Mutating a minibinder against a Drosophila lectin domain

The binder covers a surface of short strands and flanking loops, where aromatic and aliphatic side chains lie among polar ones. This surface belongs to the ricin B-type lectin domain of putative inactive polypeptide N-acetylgalactosaminyltransferase 12 from Drosophila melanogaster.

Target sequence: ASGHVKTLEFPKKCLTINAKSQNLFLERCSTNNTLQNWTLTYVKDLRVAGNICAEVRPNLRLGYSFCHSLGGRQSWHYDSVSNQLMSNTKCLEFTDELNIFLAICDAANGKQRWILD

Starting minibinder, 83 residues: SREMRIIFKLARIVAEELRKRGYSVSVSRVQNLVLLRASRGKRHVGVIIQAVDVKGERVYRIEFNFLYGNKVSTETIDIVIKN

Folding the sequences together gives this model.
């Protein structure tokens, strides 16, 4: 199943590919935006538009790249109890709409809570 | 748009070169991004072509992801086109 990746704190803000950069950002959710329609696949990649995958950059910023299905920086796990979206023991976190990154997991941090719907 | 025409022209050039090297190539588009998927036996190449802003300058970025076995390597070419 595919859908939006939303912040829990601001559920009208959706994970989106920034057309002017190679990073992901938060934008108002739209049902018509194909760059917001993500699938967490059975091979554990978080994929949009068929072949574009969310990818953790070496500096821990959240970016994207062509899907390779080899895990690593494109491997994701969603914990539906804590609402945390995880890659290689770190959790997806935001501070504002333009700054999304991987950080030490902290279940008490509301900035690490996401809705996959 | 003018940018999309340039992006598709770049995609054609890249696709033609990959096909000369024996790859089977498909091209697709998602909004302002053009994607190429190429394969030749166990070798695969994924390409994303887009216009991006880099340090205040608009560039056309071609990002190659070369896959062979369980390894991936990435190469990037930035092309500046001036008025």
């Amino acid at each position: 199943a595919s859908g939006h990746v939303k912040t829990l704190e601001f559920p009208k803000k959706c994970l989106t590919i920034n057309a002017k950069s190679q990073n992901l950002f938060l934008e108002r959710c739209s049902t018509n935006n194909t760059l917001q329609n993500w699938t967490l696949t059975y091979v554990k990649d978080l994929r949009v538009a068929g072949n574009i995958c969310a990818e953790v950059r070496p500096n821990l910023r959240l970016g994207y790249s062509f899907c390779h299905s080899l895990g690593g920086r494109q491997s994701w796990h969603y914990d539906s109890v804590s609402n945390q979206l995880m890659s290689n023991t770190k959790c997806l976190e935001f501070t504002d709409e333009l700054n999304i990154f991987l950080a030490i997991c902290d279940a008490a941090n509301g900035k690490q809570r996401w809705i996959l719907d | 748009s003018r940018e999309m025409r340039i992006i598709f022209k770049l995609a054609r050039i890249v696709a033609e070169e990959l096909r000369k090297r024996g790859y089977s190539v498909s091209v697709s588009r998602v909004q302002n991004l053009v994607l190429l998927r190429a394969s030749r036996g166990k070798r695969h190449v994924g390409v994303i072509i887009q216009a991006v802003d880099v340090k205040g300058e608009r560039v056309y970025r071609i990002e190659f992801n070369f896959l062979y076995g369980n390894k991936v390597s990435t190469e990037t070419i930035d092309i500046v086109i001036k008025n």

All structures and binding effects described here come from computer models, not from measurements. Each mutant is built from and compared with the baseline, the best design so far. Mutations are always in the binder.

1. Leu35→Ile alters a strand 2 residue that rests against target Ile52 and Phe66. Predicted affinity is lower. Isoleucine keeps both partners, and binder Arg37 now also meets Phe66, so the contacts do not explain the loss. Branching nearer the backbone may fit less well.

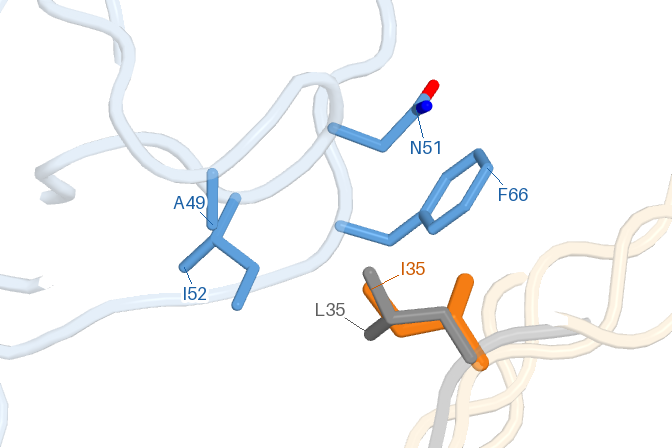
Leu35→Ile near target Ala49, Asn51, Ile52 and Phe66, with the old side chain gray, the new one orange and target residues blue. These views use one predicted model apiece and draw its polar contacts as dashes; the text counts only contacts that most of the models share.

2. Arg37→His on strand 2 replaces a hydrogen-bond partner of target Asn51, while Asn65→Leu on strand 4 replaces a residue that bonds to target Ser65 and touches Phe66. The pair is computed to be unfavorable. Both new side chains meet target Phe66, and Leu65 reaches His68, but binder Glu63 also loses its bond to Ser65. These particular shapes may fit poorly, though their effects cannot be separated.

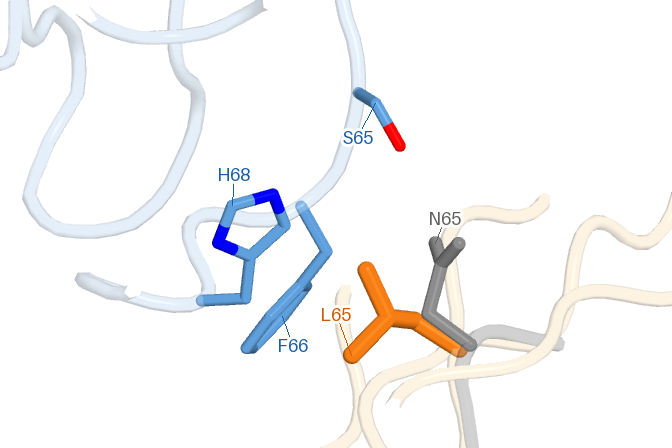
Asn65→Leu beside target Ser65, Phe66 and His68.

3. Ile48→Met and Val72→Met change a strand 3 contact with target Ser65 and Phe66 and a strand 5 contact with target His68. The modelled interface deteriorates sharply. The methionines keep those partners and Met48 adds target Tyr64, while binder Gln31 loses its bond to target Asn33. Trading compact, strand-favoring residues for flexible ones may cost more than the added contact returns.

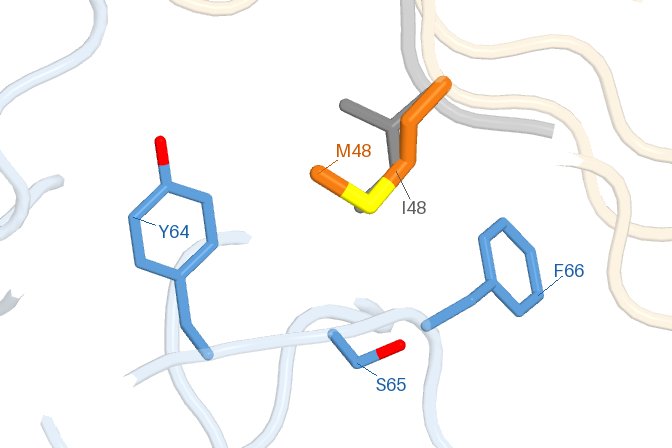
Ile48→Met with target Tyr64, Ser65 and Phe66.

4. Gln50→Tyr replaces the strand 3 amide that hydrogen-bonds to target Tyr64. This is predicted to weaken binding greatly, and the binder can no longer be placed reliably. A rigid ring probably cannot fit where the slender glutamine does.

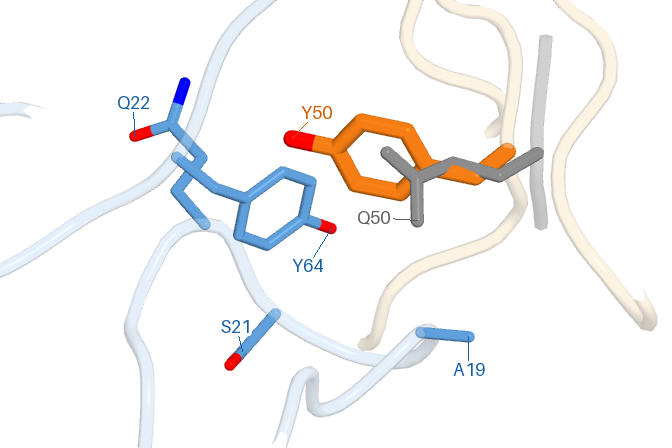
Gln50→Tyr among target Ala19, Ser21, Gln22 and Tyr64.

5. Leu33→Trp enlarges a strand 2 residue that grazes target Leu35, Ile52 and Tyr64, and Arg61→Asn shortens a strand 4 residue that lies against and bonds to target Gln22. Predicted affinity is far lower, with no dependable bound structure. Crowding by the indole, loss of arginine's reach, or both could be responsible.

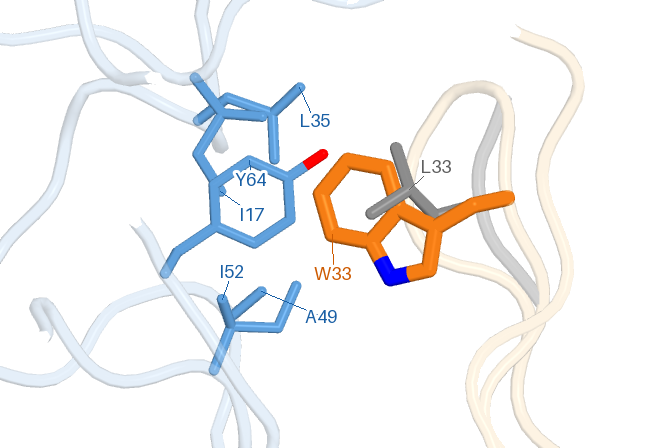
Leu33→Trp overlaid on the baseline pose, with target Ile17, Leu35, Ala49, Ile52 and Tyr64.

6. Gln31→Glu charges a loop residue that bonds to target Asn33 and Thr34 and touches target Leu35; Gln50→Gly removes the side chain bonded to target Tyr64. Together they are predicted to weaken binding. Glu31 keeps only the Leu35 contact, and Gly50 has no lasting partner. The missing hydrogen bonds are a plausible cause, as is binder Glu63 now lying near the like-charged target Glu55.

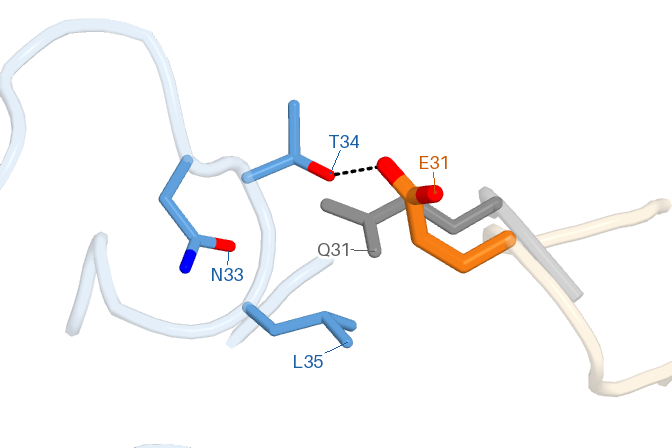
Gln31→Glu next to target Asn33, Thr34 and Leu35.

7. Leu35→Tyr puts a ring at the position contacting target Ile52 and Phe66. The modelled interface deteriorates. Tyrosine bonds to the backbone of target Ala49 and meets Asn51 and Phe66, but leaves Ile52, and binder Arg61 loses its bond to target Gln22. Taken with the isoleucine result, this suggests that leucine's shape suits the site.

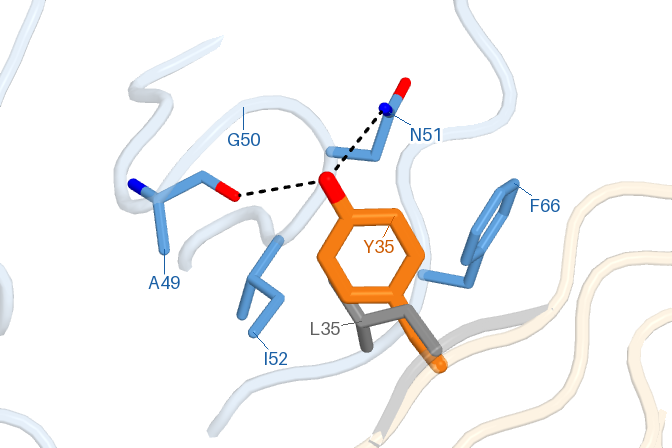
Leu35→Tyr with target Ala49, Gly50, Asn51, Ile52 and Phe66.

8. Gly69→Trp adds a large side chain to a loop position that only brushes target Leu70. The mutation is computed to be favorable and enters the baseline. Tryptophan makes no persistent target contact, although binder Leu33 now settles against target Tyr64. Any benefit is probably indirect, perhaps through the loop's conformation.

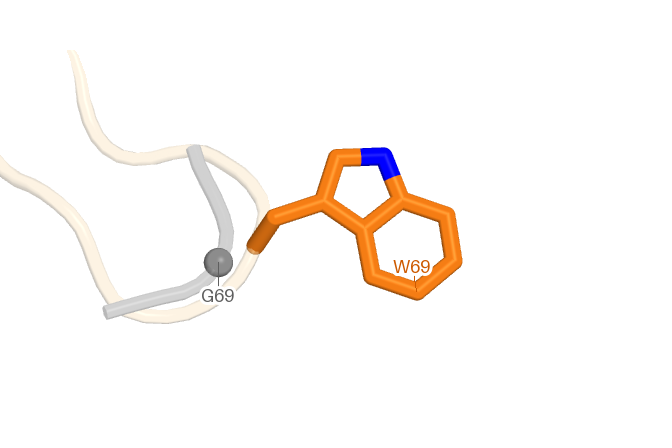
Gly69→Trp, with no target residue near enough to draw.

9. Gly46→Val adds bulk on strand 3, where glycine skims target Phe66, and Leu67→Tyr changes a strand 4 residue that lies against target His68 in the starting design. Binding is predicted to weaken severely, and no trustworthy docked arrangement emerges. Valine may take up room that Phe66 needs, but the tyrosine could also contribute.

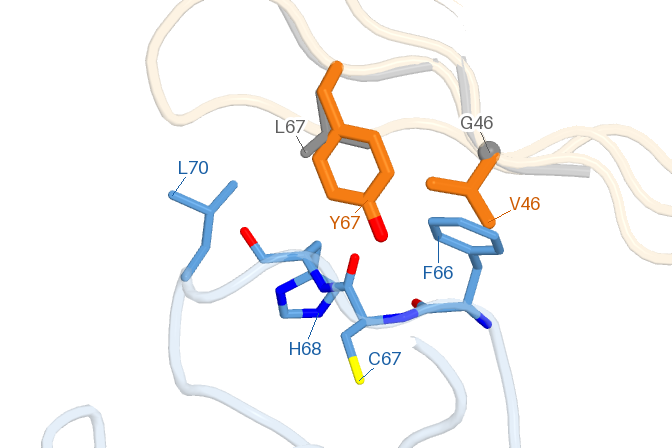
Leu67→Tyr and Gly46→Val overlaid on the baseline pose, with target Phe66, Cys67, His68 and Leu70.

10. Leu33→Phe alters a contact with target Ala19 and Tyr64, and Val72→Thr one with target His68 and Leu70. The combination is computed to be strongly unfavorable. Both positions keep their partners and Phe33 adds target Ile17 and Ile52, while binder Val30 loses target Leu35. The ring may wedge the surfaces apart, or threonine's hydroxyl may be poorly accommodated.

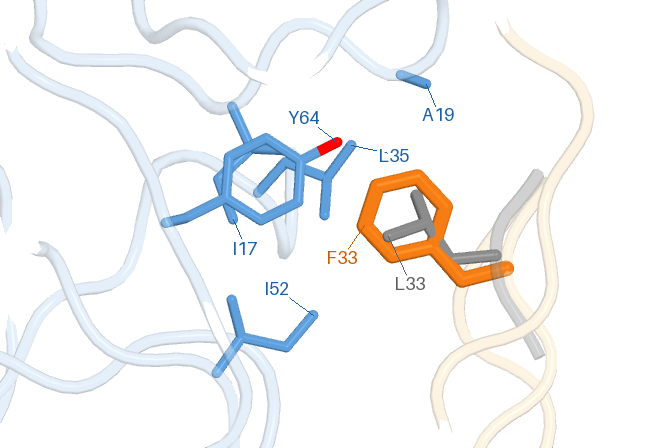
Leu33→Phe among target Ile17, Ala19, Leu35, Ile52 and Tyr64.

11. Leu33→Gln makes the residue touching target Ala19 and Tyr64 polar, and Gln50→Tyr replaces an amide now bonded to both Tyr64 and the Ala19 backbone. Predicted affinity falls steeply, leaving the binder's placement uncertain. Tyr50 behaves this way alone, so little can be concluded about Gln33.

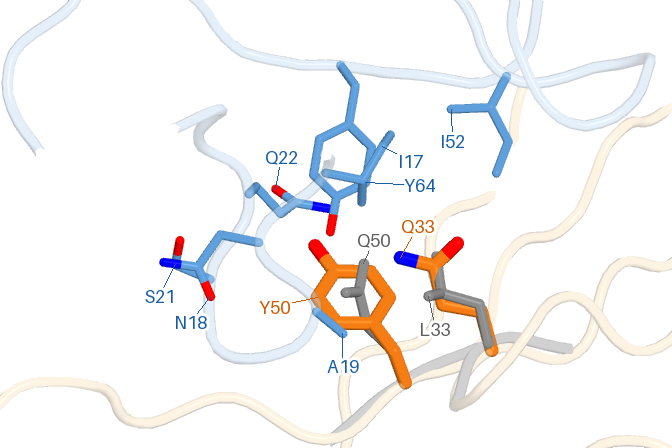
Leu33→Gln and Gln50→Tyr overlaid on the baseline pose, with target residues including Ala19, Gln22 and Tyr64.

12. Arg37→Asp reverses the charge of a residue now only glancing off target Asn51 and Phe66, and Asn65→Val replaces the amide that bonds to target Ser65 and touches Phe66. The modelled interface improves greatly, and this mutant becomes the baseline. Both new residues meet Phe66, Val65 also reaches target His68, and binder Glu63 forms a salt bridge with target Arg57. Histidine and leucine make the same direct contacts in mutant 2, so smaller size, valine's strand preference or the charge change may matter. Neither mutation can be credited alone.

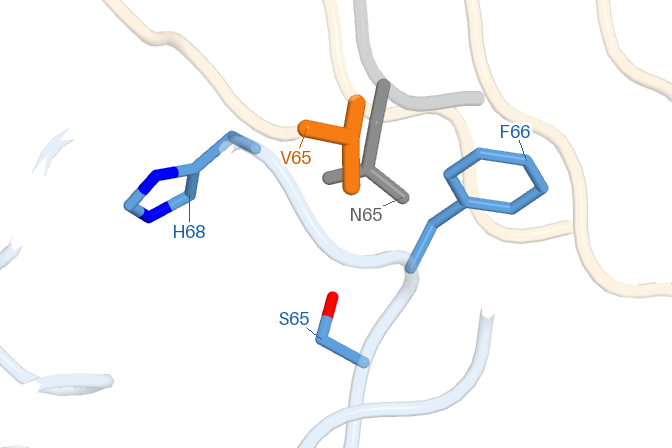
Asn65→Val beside target Ser65, Phe66 and His68.

13. Gly46→Val, at the edge of target Phe66, is paired with Gln50→Gly, whose glutamine bonds to target Gln22, Tyr64 and the Ala19 backbone. Predicted affinity is much lower, and the model finds no convincing complex. Mutant 6 still docks with Gly50, which casts suspicion on Val46, although the backgrounds differ.

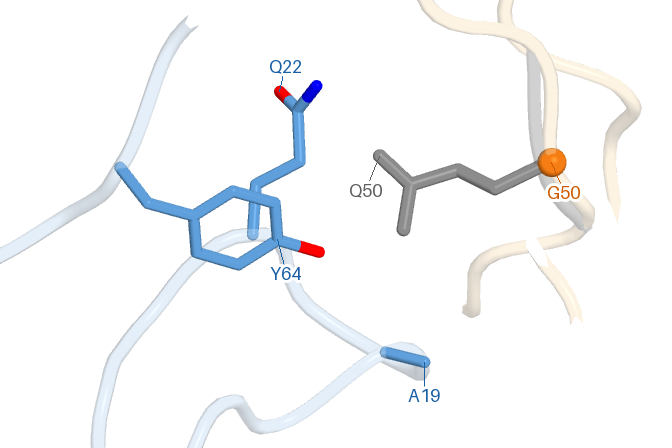
Gln50→Gly overlaid on the baseline pose, with target Ala19, Gln22 and Tyr64.

14. Asn70→Asp charges a loop residue in marginal contact with target Leu70. Predicted binding is essentially unchanged, and the baseline stays. Aspartate remains just as peripheral, probably leaving its charge in solvent.

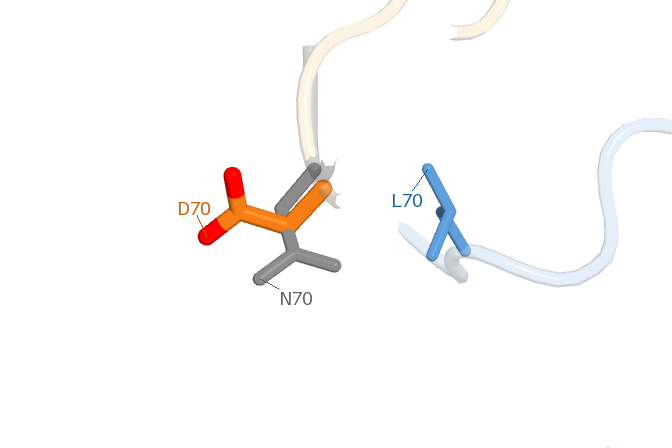
Asn70→Asp near target Leu70.

15. Asn32→Glu changes a loop residue with no regular target partner, and Leu67→Arg one that now leans on target Leu70. The pair is predicted to strengthen binding, and both are carried forward. Arg67 keeps Leu70 and hydrogen-bonds to the target His68 backbone, while Glu32 just grazes target Ala19 and Lys20. Binder Gln50 trades its bond to target Gln22 for one to the Ser21 backbone. Arginine's nonpolar stem and polar tip plausibly suit this loop, but its contribution is not isolated.

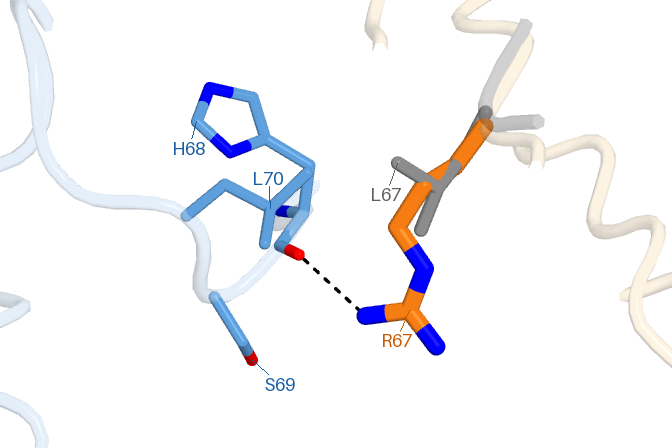
Leu67→Arg alongside target His68, Ser69 and Leu70.

16. Val30→Arg changes a strand 1 residue seated on target Leu35 and Ala49, and Gly46→Val adds a side chain near target Phe66. The result is computed to be highly unfavorable, with no credible binding geometry. A charge on a nonpolar patch could be costly, but every mutant carrying Val46 has fared this way.

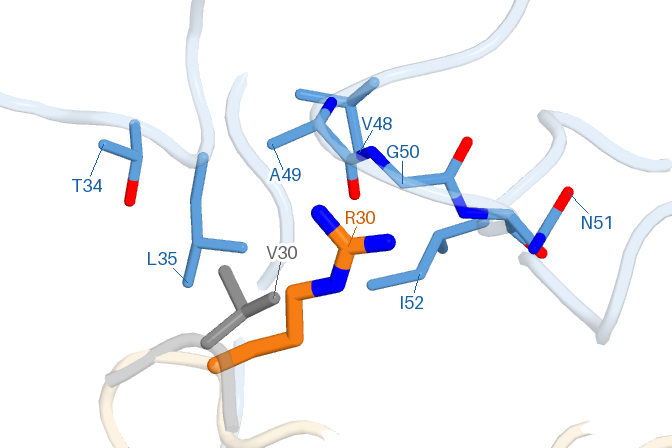
Val30→Arg overlaid on the baseline pose, with target residues including Leu35, Ala49 and Ile52.

17. Gln31→Ile replaces a residue that bonds to target Asn33 and touches target Leu35; Arg67→Phe replaces one that bonds to the target His68 backbone and touches Leu70. Predicted affinity holds about level, so neither is kept. Ile31 rests on target Leu35 and Phe67 on His68. Nonpolar packing may offset the lost hydrogen bonds, or the mutations may have opposing effects.

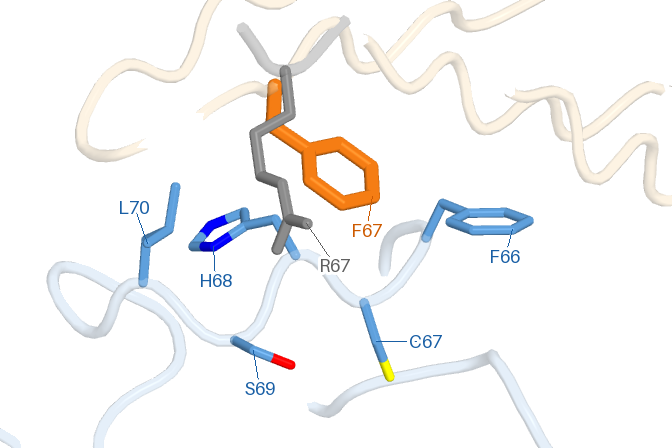
Arg67→Phe with target Phe66, Cys67, His68, Ser69 and Leu70.

18. Glu63→Asp shortens a strand 4 residue bonded to target Gln22 and Ser65, and Val65→Phe enlarges one against target Phe66 and His68. The modelled interface deteriorates. Asp63 retains only Gln22, and Phe65 meets target Ser65 and Phe66 but loses His68. Shorter reach, extra bulk or both may be to blame.

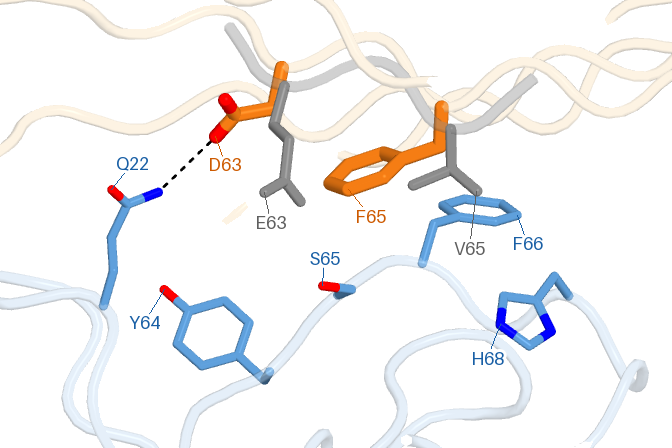
Glu63→Asp and Val65→Phe with target Gln22, Tyr64, Ser65, Phe66 and His68.

19. Asp53→His changes a strand 3 residue whose backbone hydrogen-bonds to that of target Lys20. The computed effect is roughly neutral, and aspartate stays. The bond persists, presumably because it does not depend on the side chain.

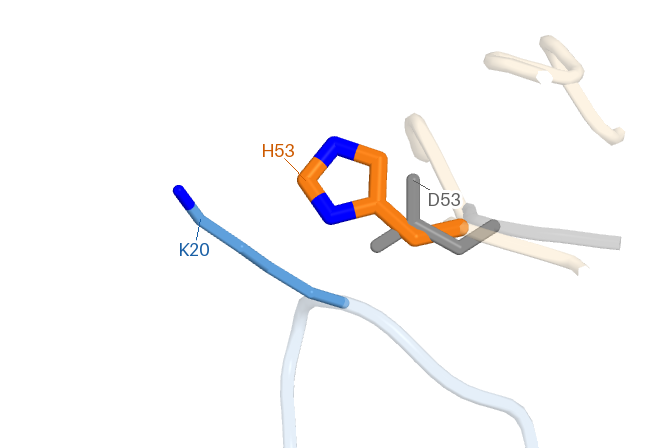
Asp53→His beside target Lys20.

The best design overall is mutant 15, which carries Asn32→Glu, Arg37→Asp, Asn65→Val, Leu67→Arg and Gly69→Trp. Its interface is modelled with confidence, and its predicted affinity is far higher than that of the starting design.

Final sequence: SREMRIIFKLARIVAEELRKRGYSVSVSRVQELVLLDASRGKRHVGVIIQAVDVKGERVYRIEFVFRYWNKVSTETIDIVIKN

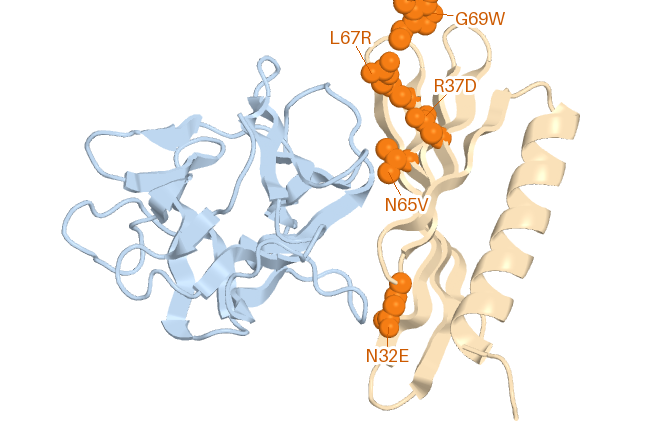
The final complex, with the target pale blue, the binder pale orange and side chains that differ from the start as orange spheres.

The predictions favor a binder sheet that fits closely around target Ile52, Tyr64 and Phe66 with modestly sized side chains. On the binder, that means leucine at 35, the Asp37 and Val65 pair, and probably Val30, Leu33, Gly46, Ile48 and Val72, though these five are changed only in double mutants. Polar binder residues complete the interface: Gln50 bonds to target Tyr64 and nearby loop backbone, while the long Arg61 and Glu63 reach target Gln22. Arg67, together with Glu32, is favored at the rim, as is Trp69, for reasons the contacts leave unclear. Binder positions 53 and 70 tolerate the substitutions tried.

The models argue against tyrosine at binder position 35 or 50 and isoleucine at 35. Less directly, they disfavor aromatic rings at 33 or 65, valine at 46, glycine at 50, methionines at 48 and 72, and shorter residues at 61 or 63. On this surface, predicted binding appears to depend more on how well a side chain fits than on how many neighbors it touches.